The target is a SpoIIAA-like protein from Alphaproteobacteria. The site lies mainly on two helical stretches, one bearing Pro59, Val60, Ile63, Asp64 and Gln67, the other running from Glu89 to Ser101, with strand residue Gln108 and the terminal Asn136 alongside.

The binder is a 70-residue minibinder that faces this site with its second and third helices. Each mutant is compared with the baseline, the best design up to that point. Every structure and outcome described here comes from computational prediction, and none has been measured.

Target sequence: MTFTVTHDPANFAACLTHVGPVDAEEILASRQELREVAVSRSVRGVLINISDATITAEPVQIIDNVQGLVDELAPGTKLAFVSKAADQETVSMIVATVAHSSGRKVGQFHELEKALGWIRLDWDAAVAAGFVPIAN

Starting binder sequence: SKIEELFEKLIEVMSDEHAEVVNILYKAYRSDKNEKRLKKILISFLKFYASEDYSDKQKKLIYELIRALQ

## Mutant 1: position 40

There is reason to expect that Lys40→Ser makes binding neither stronger nor weaker. The lysine, on the binder's third helix, only grazes the target's Ser101, and the serine makes no lasting contact. There seems to be little to lose here, and the baseline is unchanged.

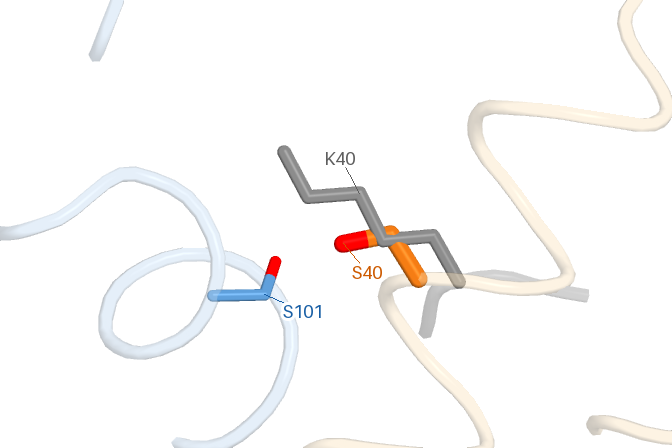
Lys40→Ser beside target Ser101, with the old side chain in gray, the new one in orange and the target's residues in blue. These views use one predicted model apiece and draw its polar contacts as dashes; some don't hold up in repeat predictions, and the text doesn't count them.

## Mutant 2: positions 17, 20, 32 and 37

Swapping in Glu17→Gln, Glu20→Thr, Asp32→Glu and Arg37→Lys is predicted to leave a weaker binder. On the second helix, Gln17 removes a like-charge pairing with the target's Glu89 but loses most of the packing against Glu89 and Met93, while Thr20 gives up a hydrogen bond to Thr90. Loop residue 32 loses its faint contact with Val60. On the third helix, Lys37 rests against Gln67 instead of forming arginine's salt bridge with Asp64. These losses probably outweigh the relief of repulsion, and the edits are dropped.

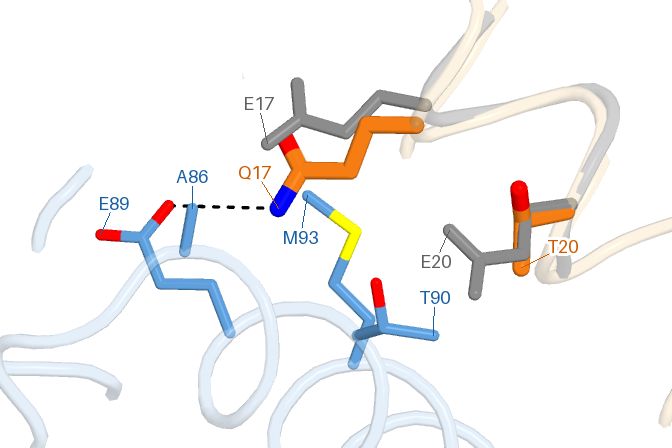
Glu17→Gln and Glu20→Thr near target Ala86, Glu89, Thr90 and Met93.

## Mutant 3: positions 37, 45 and 49

In silico, the affinity of the Arg37→Asn, Phe45→Leu and Tyr49→Phe mutant declines sharply, and no reliable complex emerges. In the baseline, these third-helix residues supply the salt bridge to the target's Asp64, aromatic packing on Met93 and Thr97, and a hydrogen bond to Gln108, respectively. The edits remove the charge, the ring and the hydroxyl involved, so the blame cannot be apportioned.

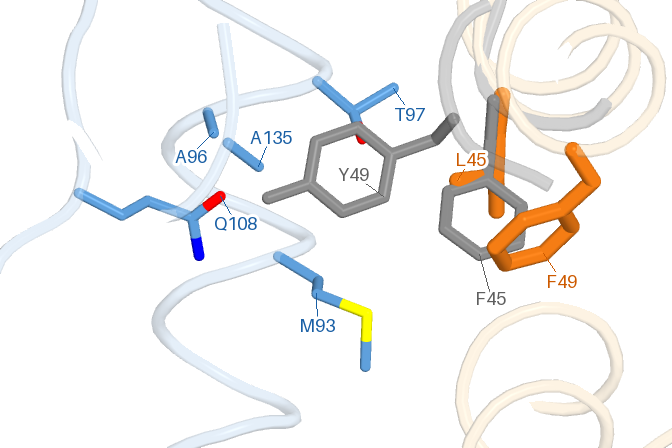
Tyr49→Phe and Phe45→Leu, overlaid on the baseline pose, with target Met93, Thr97 and Gln108.

## Mutant 4: position 45

Phe45→Tyr can be expected to make binding much weaker, and the mutant has no dependable placement on the target. Phe45 lies against the target's Met93 and Thr97. Tyrosine adds only a hydroxyl, which suggests that this spot lacks either the room or a hydrogen-bonding partner for it.

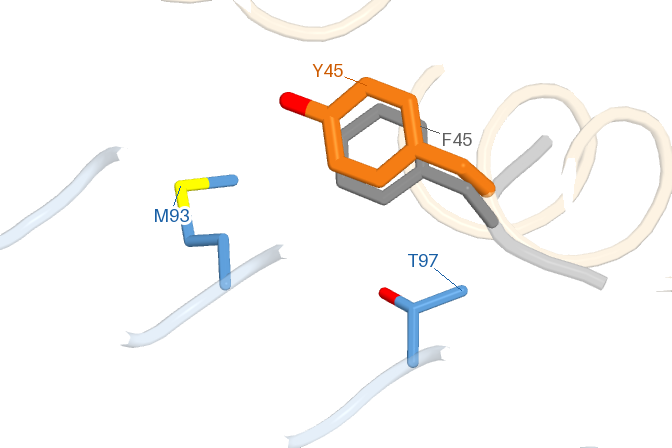
Phe45→Tyr next to target Met93 and Thr97.

## Mutant 5: positions 21, 24, 37 and 44

Introducing Val21→Met, Ile24→Leu, Arg37→Tyr and Ser44→Thr is predicted to leave a far weaker binder, with no settled binding mode. In the baseline, Val21 sits on the target's Thr90 and Met93, Ile24 on Pro59 and Ile94, and Ser44 on Ser101. Those three edits retain the general chemistry but alter the shape, whereas Tyr37 cannot form a salt bridge with Asp64. Either kind of change could be responsible.

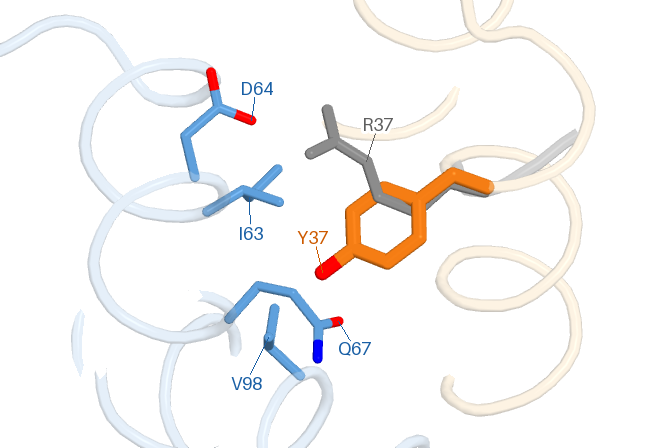
Arg37→Tyr, superimposed on the baseline pose, near target Ile63, Asp64 and Gln67.

## Mutant 6: positions 24, 37 and 48

With Ile24→Phe, Arg37→Glu and Phe48→Tyr, computed affinity falls far below the baseline's, and the binder cannot be placed with confidence. Glu37 would confront the target's Asp64 with a like charge. Phe24 brings a bulky ring to the contact with Pro59 and Ile94, and Tyr48 adds a hydroxyl to the ring that lay against His100. The charge reversal is a plausible cause, though it is not tested alone.

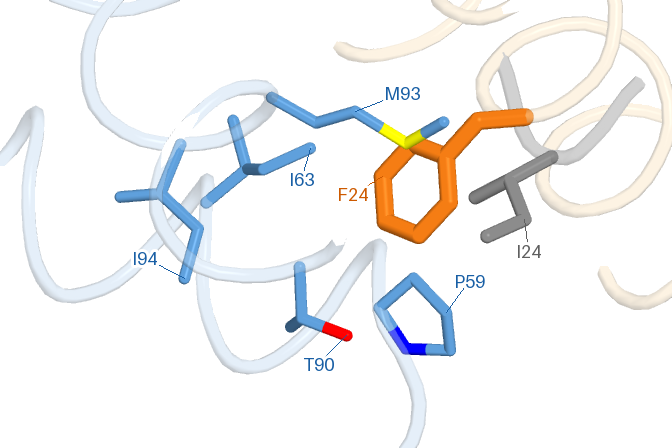
Ile24→Phe among target Pro59, Ile63, Thr90, Met93 and Ile94.

## Mutant 7: position 45

There is reason to expect that Phe45→Gln greatly weakens binding, and no convincing complex forms. A flexible amide replaces the flat, nonpolar ring that covers the target's Met93 and Thr97. Taken with the tyrosine and leucine mutants, this suggests that the patch needs both the shape and the nonpolar character of phenylalanine.

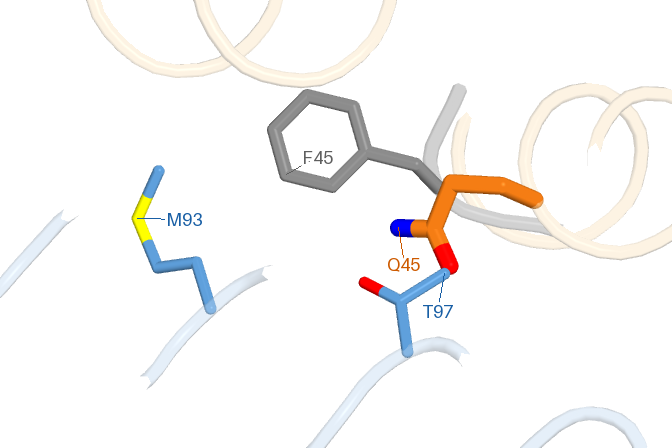
Phe45→Gln facing target Met93 and Thr97.

## Mutant 8: positions 17, 28, 32 and 49

Swapping in Glu17→Asp, Ala28→Gly, Asp32→Asn and Tyr49→Phe leaves a much weaker binder in the prediction, its position unresolved. Asp17 keeps the negative charge near the target's Glu89, with less side chain to lay against Met93. Residues 28 and 32 only brush Val60 in the baseline, but glycine may loosen the second helix. Phe49 cannot hydrogen-bond to Gln108, a loss shared with mutant 3 but never isolated.

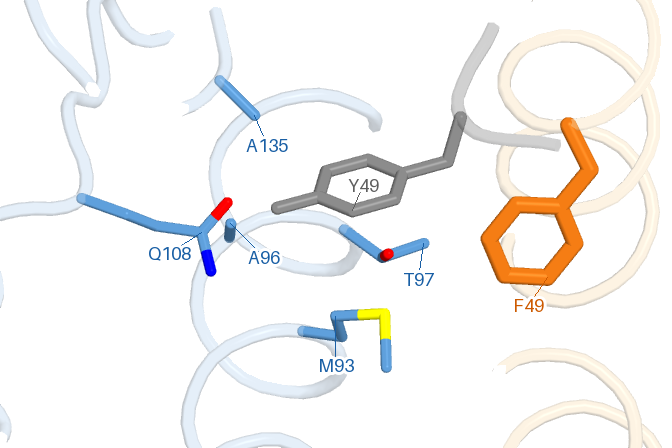
Tyr49→Phe, placed on the baseline pose, with target Met93, Thr97 and Gln108.

## Mutant 9: positions 25, 28, 32 and 40

The modelled affinity of the Leu25→Trp, Ala28→Ser, Asp32→Asn and Lys40→Val mutant drops steeply, and its docking is uncertain. The original residues make only glancing contacts with the target: Leu25 with Ile63, Ala28 and Asp32 with Val60, and Lys40 with Ser101. Losing these does not explain the result, although the large tryptophan might crowd the interface or the binder's own helices.

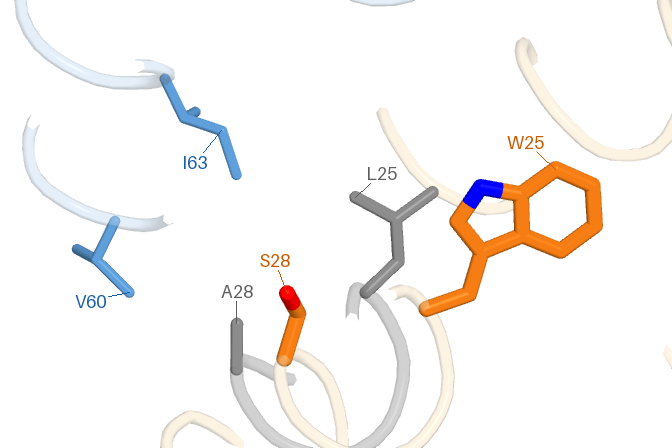
Leu25→Trp and Ala28→Ser, overlaid on the baseline pose, near target Val60 and Ile63.

## Mutant 10: positions 28, 41 and 48

Together, Ala28→Ile, Ile41→Ser and Phe48→Met are expected to make binding much weaker, with no trustworthy arrangement of the two chains. Ile28 enlarges a residue at the edge of the target's Val60, and Met48 replaces the ring beside His100. Ser41 puts a small polar group where isoleucine meets Val98, which could leave a nonpolar patch uncovered. The starting design remains the baseline.

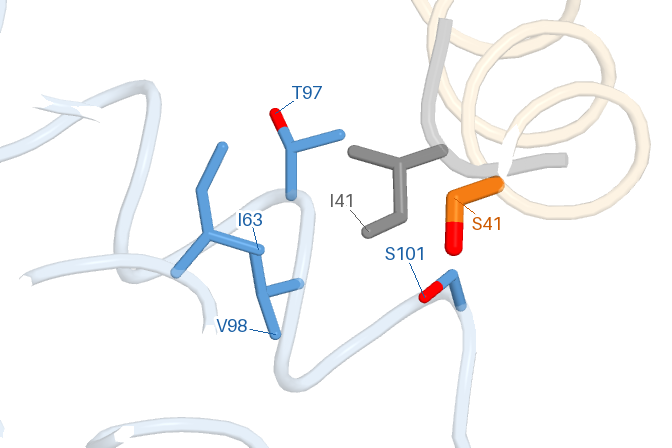
Ile41→Ser, superimposed on the baseline pose, with target Ile63, Thr97, Val98 and Ser101.

## Mutant 11: position 48

Swapping in Phe48→Met alone is predicted to leave a much stronger binder. Phenylalanine, on the third helix, lies against the target's His100, and methionine keeps that contact while also reaching Ala96. Its flexible, unbranched chain presumably follows the helical surface better than a rigid ring does. The decline in mutant 10 therefore points to the accompanying edits. Met48 enters the baseline.

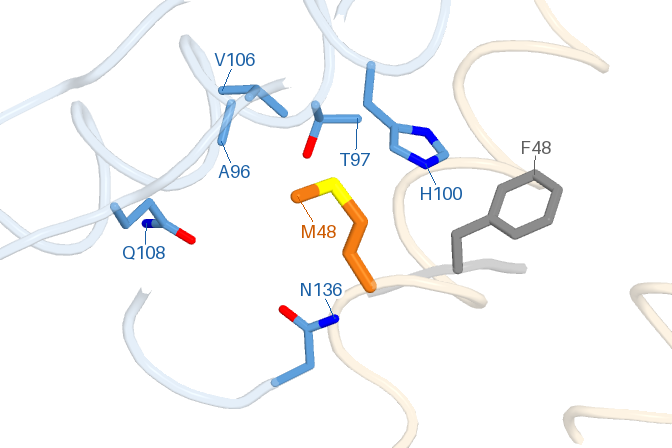
Phe48→Met with target Ala96, Thr97 and His100.

## Mutant 12: positions 17, 28, 38 and 47

In silico, the affinity of the Glu17→Lys, Ala28→Ile, Leu38→Met and Lys47→Glu mutant improves over the baseline. Lys17 turns a like-charge pairing with the target's Glu89 into a salt bridge. Ile28 settles against Pro59 and Val60, where alanine only skimmed Ile63. Met38 and Glu47 lightly touch Ile63 and His100, respectively, in place of residues with no persistent contact in the baseline. Elsewhere, the binder's Arg37 gains a hydrogen bond to Gln67, while His18 loses its packing on Met93 and Ile24 its packing on Ile94.

Better charge pairing and added nonpolar contact are both credible explanations, and all four edits are carried forward. With Ile28 and Met48 both accommodated, Ser41 becomes the main suspect in mutant 10.

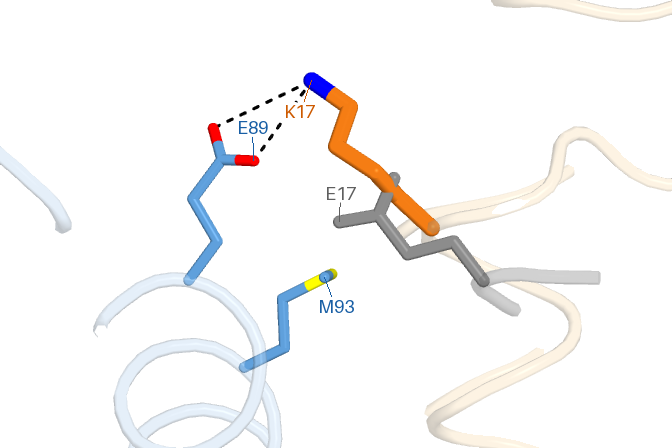
Glu17→Lys beside target Glu89 and Met93.

## Mutant 13: positions 24, 41 and 44

There is reason to expect that Ile24→Met, Ile41→Met and Ser44→Asp make binding far weaker. Both methionines touch more of the target, Met24 adding Thr90 and Ile94 to Pro59, and Met41 adding Thr97 to Val98. The binder's Lys17 and His18 also pick up Met93. However, Asp44 hydrogen-bonds to Ser101 without retaining serine's bonds to His100 and the Ser101 backbone, and Tyr49 loses its hold on Gln108. The broader packing may come at the price of a poorer fit along the third helix. The edits are discarded.

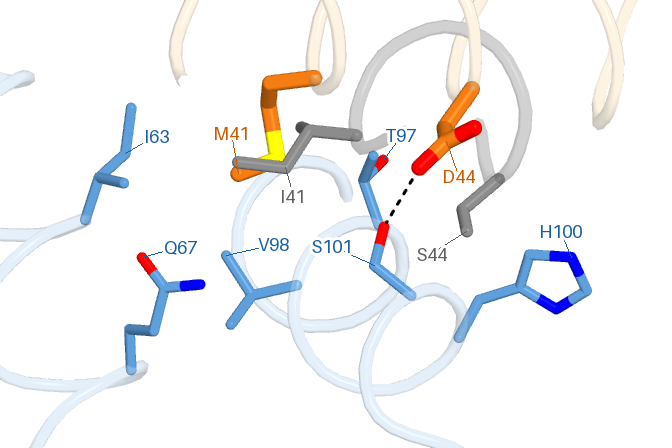
Ile41→Met and Ser44→Asp near target Thr97, Val98, His100 and Ser101.

## Mutant 14: position 37

Introducing Arg37→Trp is predicted to leave a far weaker binder, with no well-defined complex. The baseline's arginine forms a salt bridge with the target's Asp64 and a hydrogen bond to Gln67, which a bulky, uncharged indole is poorly suited to replace. Every mutant altered here fares worse, even the one with lysine, suggesting that the reach and geometry of the guanidinium group matter as well as its charge.

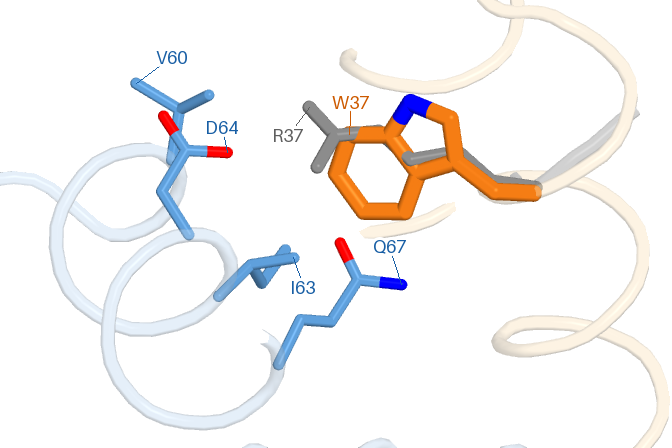
Arg37→Trp, placed on the baseline pose, near target Val60, Ile63, Asp64 and Gln67.

## Mutant 15: positions 21, 40 and 47

For the Val21→Glu, Lys40→Arg and Glu47→Arg mutant, computed affinity declines greatly and the binding mode is lost. Lys40 and Glu47 are peripheral, just reaching the target's Ser101 and His100. Val21, by contrast, nestles against Thr90 and Met93. Glutamate would put a charge into that largely nonpolar contact, near the target's Glu89, making it the likeliest cause.

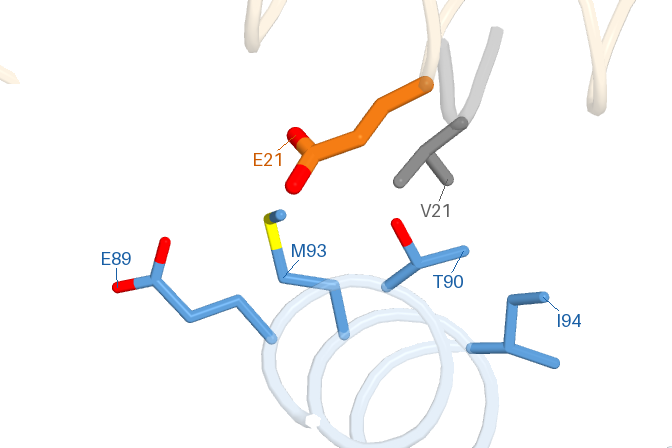
Val21→Glu, overlaid on the baseline pose, with target Glu89, Thr90, Met93 and Ile94.

## Mutant 16: positions 20, 30 and 44

Glu20→Lys, Arg30→Val and Ser44→Gly are expected to leave binding about as strong as before. Lys20 exchanges the hydrogen bond to the target's Thr90 for a passing contact, and residue 30 engages the target in neither form. Gly44 gives up the hydrogen bonds to His100 and Ser101 and only brushes Thr97 and His100, while the binder's Lys17 gains packing on Met93. The lost bonds thus appear dispensable, or are offset by other changes. The baseline stands.

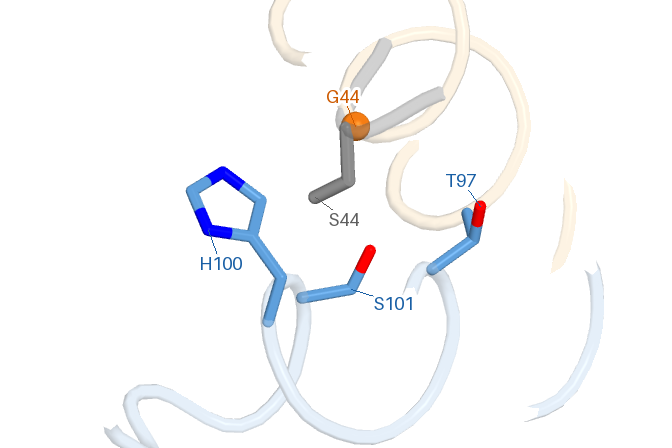
Ser44→Gly beside target Thr97, His100 and Ser101.

## Mutant 17: positions 20, 33 and 51

Swapping in Glu20→Lys, Lys33→Tyr and Ser51→Glu is predicted to leave a stronger binder. In the loop between the second and third helices, Lys33 has no sustained contact, whereas Tyr33 lies across the target's Val60, Ile63 and Asp64 and hydrogen-bonds to Asp64. Lys20 again forfeits the bond to Thr90, and loop residue 51 stays out of the interface. The binder's Tyr49 trades packing on Gln108 for packing on Asn136, and Arg37 loses its hydrogen bond to Gln67.

Tyrosine, with a ring for the nonpolar residues and a hydroxyl for the acid, is the most plausible source of the gain, although it is not tested alone. All three edits are kept.

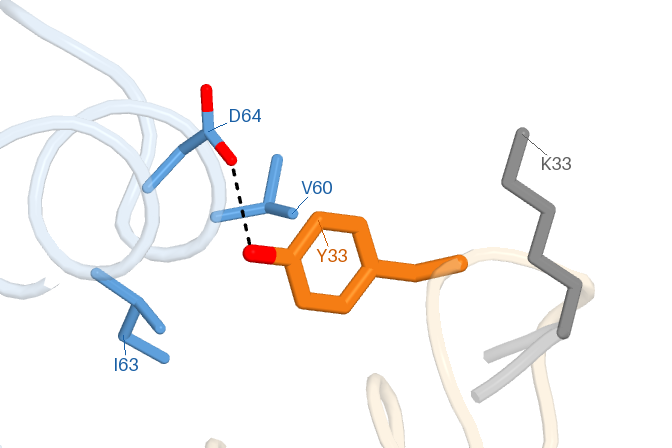
Lys33→Tyr with target Val60, Ile63 and Asp64.

## The final design and what the target favors

Mutant 17 is the best design overall, with a confidently modelled interface and much stronger predicted binding than the starting design. It carries Glu17→Lys, Glu20→Lys, Ala28→Ile, Lys33→Tyr, Leu38→Met, Lys47→Glu, Phe48→Met and Ser51→Glu.

Final binder sequence: SKIEELFEKLIEVMSDKHAKVVNILYKIYRSDYNEKRMKKILISFLEMYAEEDYSDKQKKLIYELIRALQ

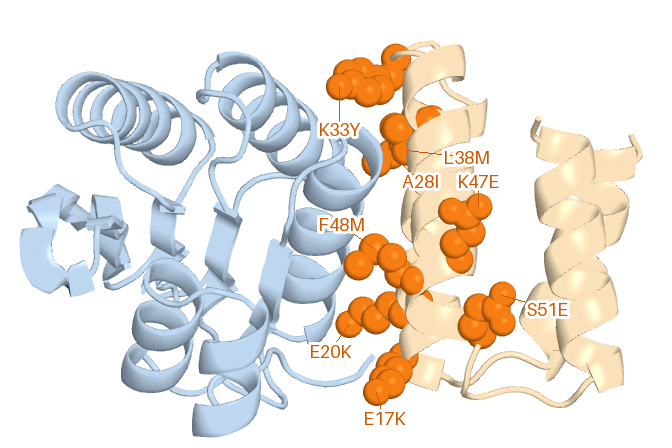
The final complex, with the target in pale blue, the binder in pale orange and the side chains that differ from the start as orange spheres.

The predictions favor a nonpolar center on the target's Met93-to-Val98 surface. The clearest evidence is for binder Phe45 on Met93 and Thr97, and flexible Met48 on Ala96, Thr97 and His100. Results from combined edits support keeping Val21 against Thr90 and Met93, and Ile41 against Val98. On the other target helix, the preferred design covers Pro59, Val60 and Ile63 with Ile24, Ile28, Tyr33 and Met38.

Around this center, the predictions favor positive partners for the target's acids, Arg37 for Asp64 and Lys17 for Glu89, together with tyrosine hydroxyls at 33 for Asp64 and at 49 for Gln108. A small residue, serine or glycine, suits position 44, while positions 20 and 40 appear more forgiving. The changes to avoid are a polar group at 45, replacement of Arg37 and, less certainly, a charge at 21 or 44, a small polar residue at 41, or a large ring at 24 or 25.